# Minibinder mutations against phosphoribosylpyrophosphate synthetase

A methionine at the very start of the target chain marks this site on phosphoribosylpyrophosphate synthetase. Nearby runs a target strand that pairs, backbone to backbone, with the third strand of a 63-residue minibinder. All structures and effects described here come from a predictive model rather than measurement, and real binding may differ.

Target sequence: MKSYDTLSEAINALQNRGYTYNFNLNPHCLECAALKLEIHPENFKVDEMHRFEGMSSTDDNSILYAISSKDGIKGTLVDAYGVYAQNISEEMRKKLR

Starting binder: DDPNIITLEAASPRGDAVVLVIDLRRGRYLYVVRNPGSPWAIRIERIFVDLARRILEAARRAQ

Each round mutates the running best, initially the starting binder.

## Round 1: V19->Y

Should V19->Y be avoided?

Result: Yes, predicted binding drops sharply. In the binder's second strand, V19 rests against target M1, whereas tyrosine finds no lasting contact. Binder A17 and V32 also lose M1, suggesting that the ring disrupts a snug group of small side chains.

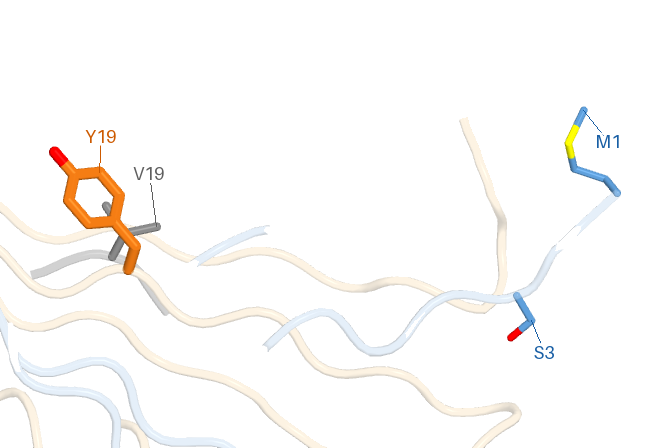
V19->Y is shown with target M1 and S3, with the old side chain gray, the new one orange and target residues blue. Dashes in these pictures mark polar contacts in a single prediction; a bond that most other predictions lack is treated as absent in the text.

## Round 2: R28->M/E45->Y

Is binding worse or better with R28->M/E45->Y?

Result: Much worse, the model predicts. Binder loop residue R28 gives up a salt bridge to target D60 and a hydrogen bond to the target D5 backbone. In the binder helix, position 45 trades a salt bridge with target R97 for packing against target M49. Losing either charge pair could be responsible.

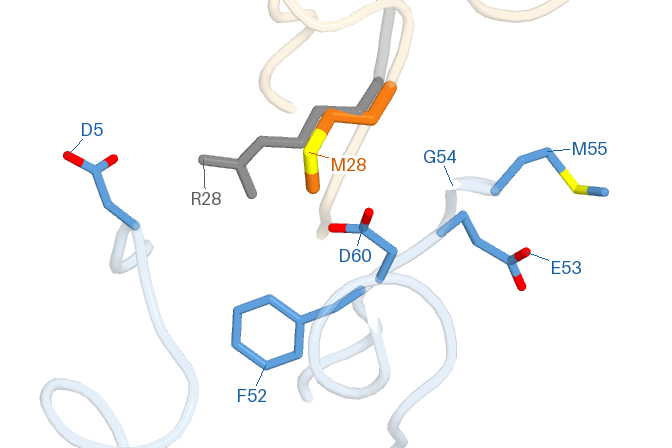
R28->M is shown with target D5, E53, G54 and D60.

## Round 3: R34->L

Is the R34->L variant expected to keep, gain or lose binding?

Result: It is expected to lose a great deal. On the binder's third strand, R34 lies against target M1 and forms a salt bridge with target E48, despite the nearby positive charge of target R17. Leucine, shorter and uncharged, only grazes M1 and E48, which probably accounts for the loss.

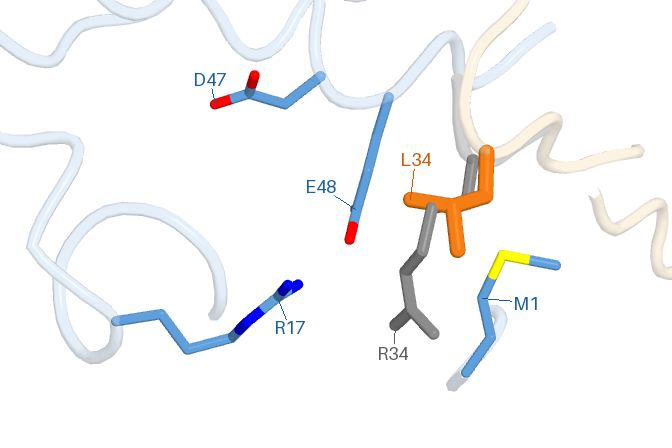
R34->L is shown with target M1, R17, D47 and E48.

## Round 4: V32->I

How would you summarise the binding consequence of V32->I?

Result: Greatly reduced predicted binding. This third-strand position still meets target M1, S3 and H50, but other contacts disappear, including binder A17 with target M1 and binder L30 with target D5. The space may be too tight for even one extra carbon.

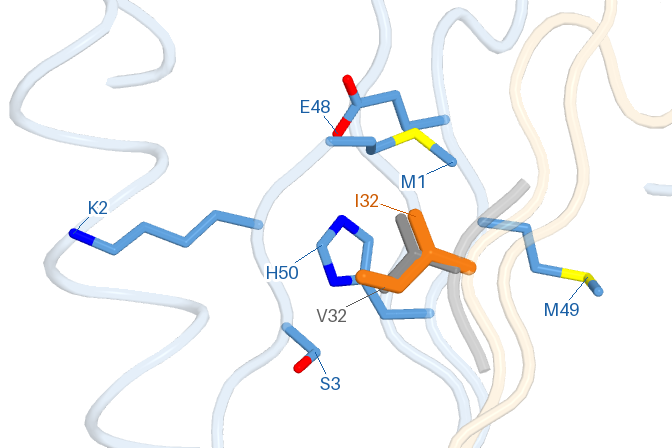
V32->I is shown with target M1, S3 and H50.

## Round 5: P36->D

What is your call on P36->D: keep, cut or indifferent?

Result: Cut; modelled binding worsens severely. Binder loop residue P36 nestles against target V46 and M49, and its backbone hydrogen-bonds to target R97. With aspartate, the binder cannot be placed reliably. A charge plausibly suits this nonpolar patch poorly.

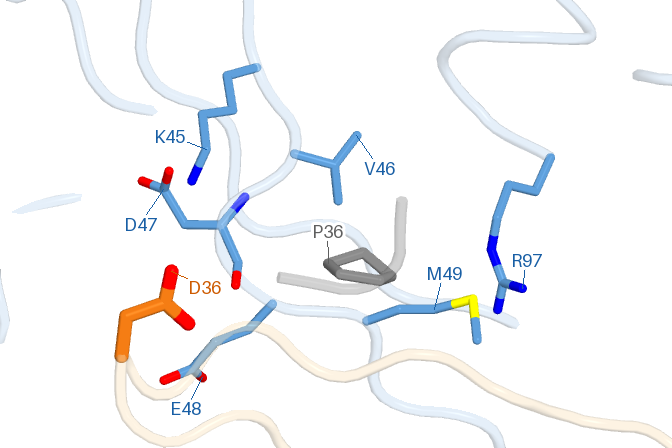
P36->D is overlaid on the earlier design's pose, with target V46, M49 and R97.

## Round 6: R28->K/R34->E

Should R28->K/R34->E be avoided?

Result: Yes, predicted binding drops. Binder K28 preserves the salt bridge to target D60 but not the hydrogen bond to target D5. Binder E34 loses target M1 and puts a negative charge beside target E48. The contacts do not explain why this pair costs less than R34->L alone.

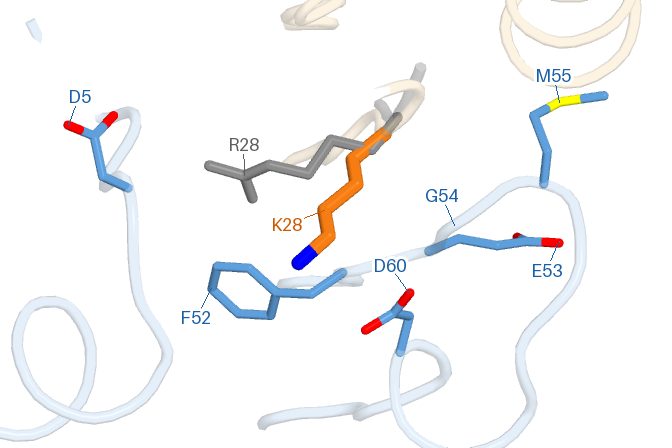
R28->K is shown with target D5, F52 and D60.

## Round 7: Y29->N/R34->Q

Does Y29->N/R34->Q make binding worse or better?

Result: Far worse in the prediction. In the binder loop, N29 retains the backbone hydrogen bond to target E53 but lacks tyrosine's packing there. Binder Q34 forms no salt bridge and merely brushes target M1, D47 and E48. The two effects cannot be separated.

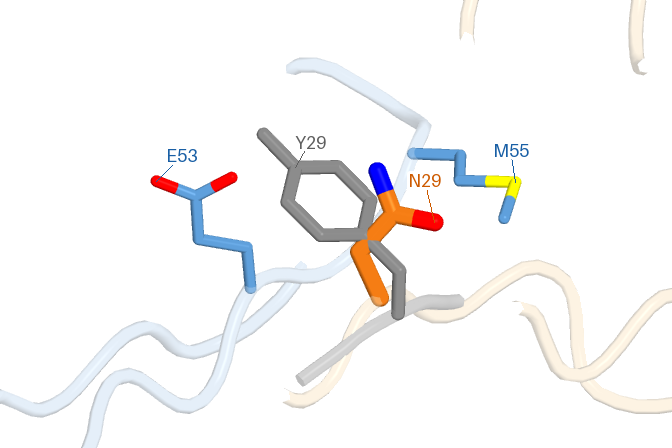
Y29->N is shown with target E53 and M55.

## Round 8: A17->L/N35->L

Would you expect A17->L/N35->L to keep, gain or lose binding?

Result: A heavy loss is expected. In the running best, second-strand A17 touches target M1, while loop residue N35 hydrogen-bonds to target K45 and pairs backbones with target D47. The variant has no trustworthy pose, so crowding and lost hydrogen bonding are only possible explanations.

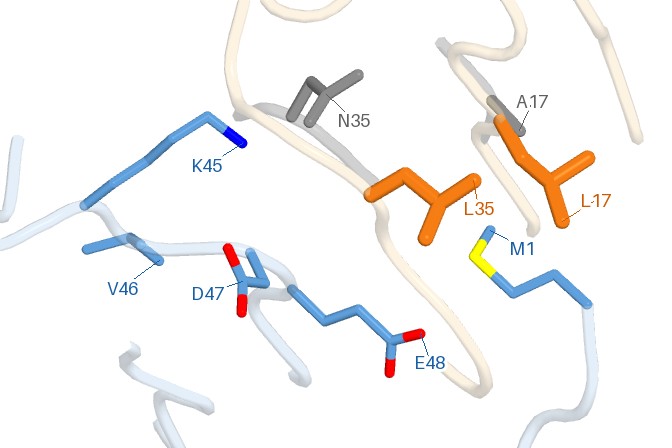
A17->L/N35->L is overlaid on the earlier design's pose, with target M1, K45 and D47.

## Round 9: V21->Y/R34->W

In brief, what does V21->Y/R34->W do to binding?

Result: Computed binding is much reduced. Binder V21, on the second strand, only skims target S3, while binder R34 engages target M1 and E48. With bulky aromatics at both positions, the model settles on no dependable arrangement, and neither mutation can be singled out.

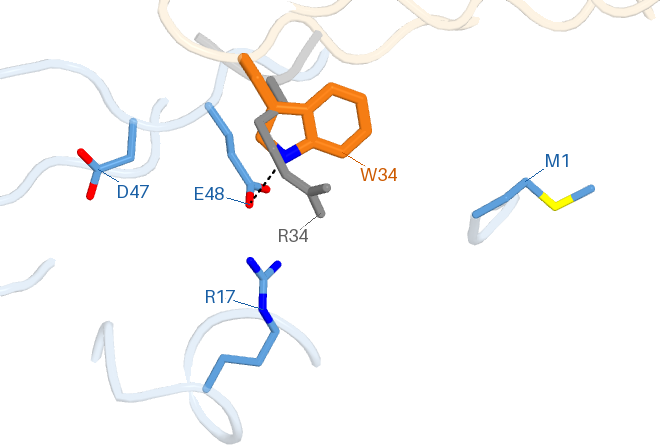
R34->W is shown with target M1, R17, D47 and E48.

## Round 10: V32->S

Keep, cut or indifferent: how do you call V32->S?

Result: Keep; predicted binding improves. Serine still fits against target M1 and H50, and it adds a hydrogen bond to H50 while giving up packing with target S3. Binder P36 also gains contact with target E48. A small hydroxyl side chain seems to suit this partly polar space. The variant becomes the running best.

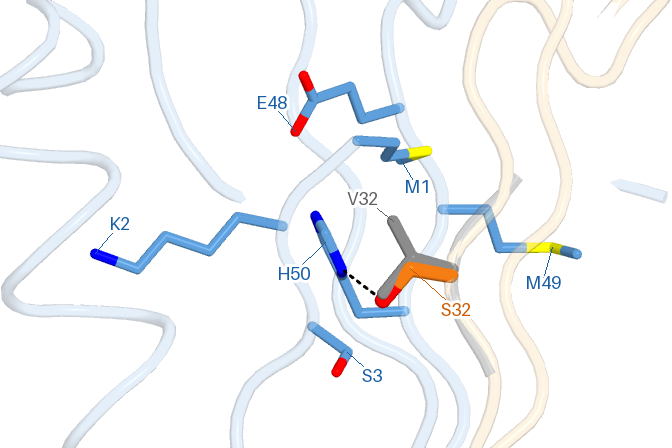
V32->S is shown with target M1, S3 and H50.

## Round 11: R34->H

Is R34->H a mutation to avoid?

Result: Yes, modelled binding falls steeply. Histidine maintains contact with target M1 but loses the salt bridge to target E48. Packing alone therefore appears unable to replace arginine's combination of reach and charge.

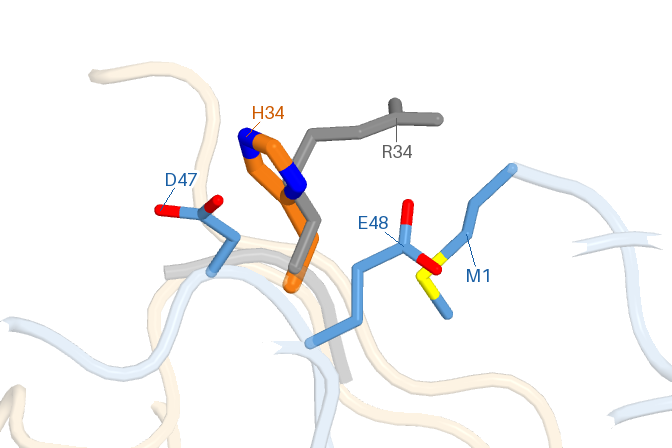
R34->H is shown with target M1, D47 and E48.

## Round 12: G27->Q/S32->N

Is binding worse or better with G27->Q/S32->N?

Result: It is predicted to be much worse. Binder loop residue G27 hardly meets target G54 and M55, while binder S32 hydrogen-bonds to target H50. The variant yields no reliable complex. Asparagine, like isoleucine, may be too large at position 32, although the glutamine could also contribute.

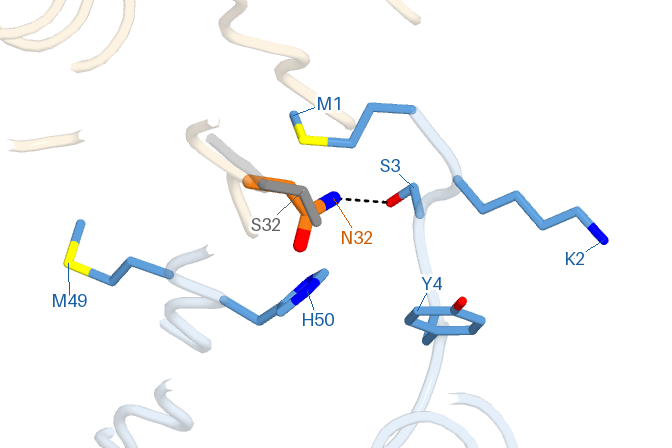
S32->N is shown with target M1, K2, S3 and H50.

## Round 13: I42->E

Is I42->E likely to keep, gain or lose binding?

Result: It is expected to lose binding. I42, in the binder helix, leans on target R97. Glutamate could in principle pair with that arginine, yet it scarcely makes contact. Nonpolar packing against the long side chain seems more useful here than an opposite charge.

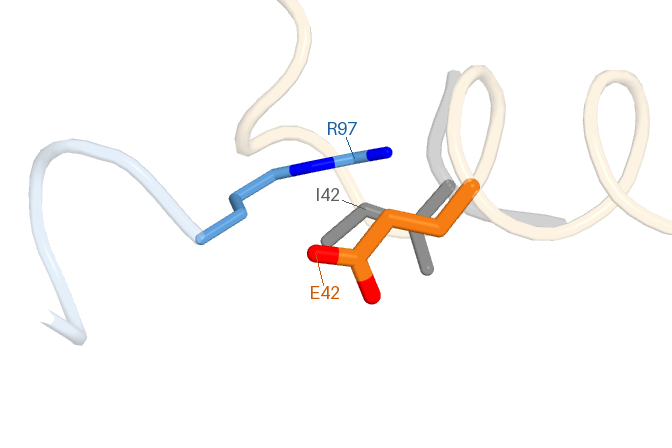
I42->E is shown with target R97.

## Round 14: G27->L/L30->P

How would you sum up the effect of G27->L/L30->P on binding?

Result: Enhanced binding is predicted. In the binder loop, L27 lies against target M55 and forms a backbone hydrogen bond with it. Binder P30 keeps target F52 but releases target D5, which now forms a salt bridge with binder R26, though binder D23 brings a like charge close. Binder Y29 also gains target G54.

Leucine offers a nonpolar surface and proline may stiffen the loop, but neither is tested alone. Both join S32 in the running best.

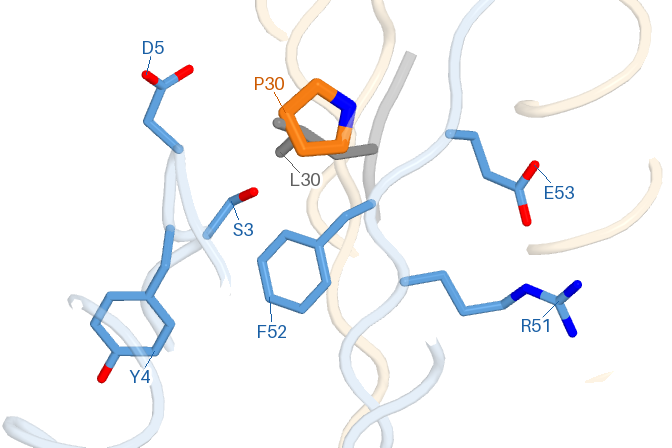
L30->P is shown with target D5, F52 and E53.

## Round 15: G37->D/E45->Y

What is your call on G37->D/E45->Y: keep, cut or indifferent?

Result: Cut; computed binding is far weaker. In the running best, loop residue G37 has no stable target contact and helix residue E45 only brushes target M49 and R51. The variant's placement is uncertain, and these sparse contacts do not explain the loss. The loop may need glycine's backbone freedom, though E45->Y also features in the round 2 loss.

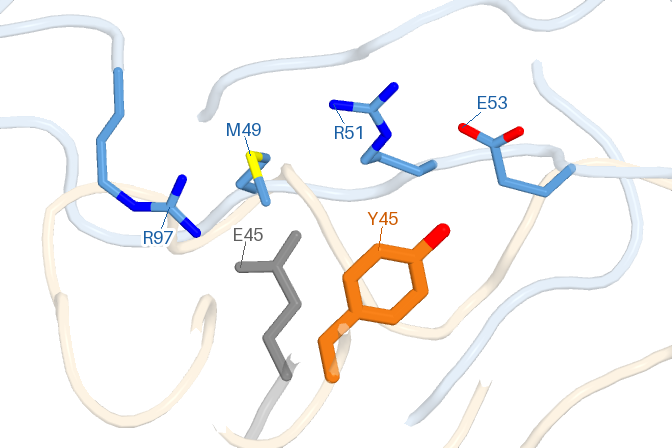
E45->Y is overlaid on the earlier design's pose, with target M49, R51, E53 and R97.

## Round 16: Y31->F/E57->K

Should Y31->F/E57->K be avoided?

Result: Yes, predicted binding drops greatly. Binder Y31, on the third strand, hydrogen-bonds to target R51 and rests against target R51 and E53. In the variant the binder shifts, and F31 meets target L7, S8 and I11 instead. Binder helix position 57 loses its faint contact with target M55. Tyrosine's hydroxyl may help hold the pose, but the charge reversal could matter too.

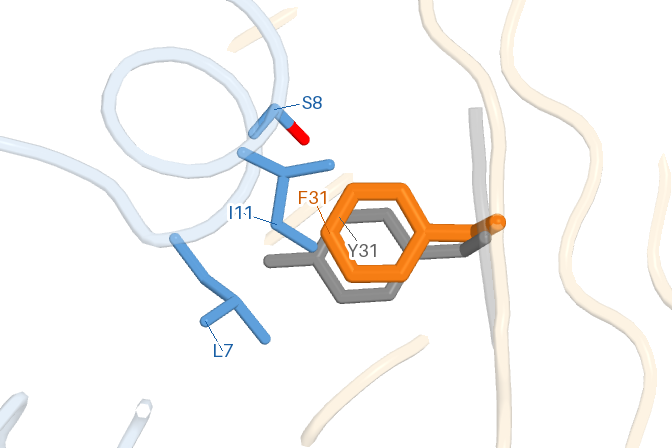
Y31->F is shown with target L7, S8 and I11, with the old binder overlaid on the new pose.

## The overall best: G27->L/L30->P/S32 from V32->S

The best design combines the mutations of rounds 10 and 14. It has a confidently modelled interface and is predicted to bind far better than the start.

Final sequence: DDPNIITLEAASPRGDAVVLVIDLRRLRYPYSVRNPGSPWAIRIERIFVDLARRILEAARRAQ

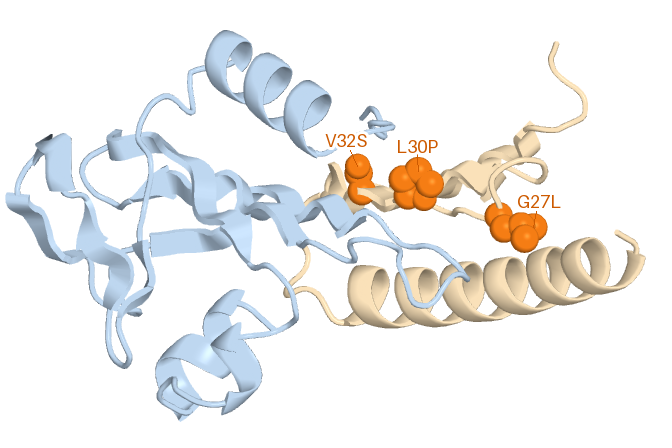
The whole final complex is shown with the target pale blue, the binder pale orange and side chains that differ from the start as orange spheres.

## What this target wants from a binder

The predictions favor an extended run of backbone pairing, joining binder positions 27, 29, 31, 33 and 35 to target M55, E53, R51, M49 and D47. Along it, they prefer leucine at 27 together with proline at 30, and a small hydrogen-bonding serine at 32 facing target H50. Tyrosines at 29 and 31 look worth retaining, though each is tested only in a double mutation. Arginine is preferred at 34, even though its salt bridge to target E48 is absent from the final model.

Around this core, the predictions favor nonpolar packing: binder A17 and V19 against target M1, binder P36 against target V46 and M49, and binder I42 against target R97. They disfavor extra bulk at binder positions 19 and 32, and acidic side chains at 36 and 42.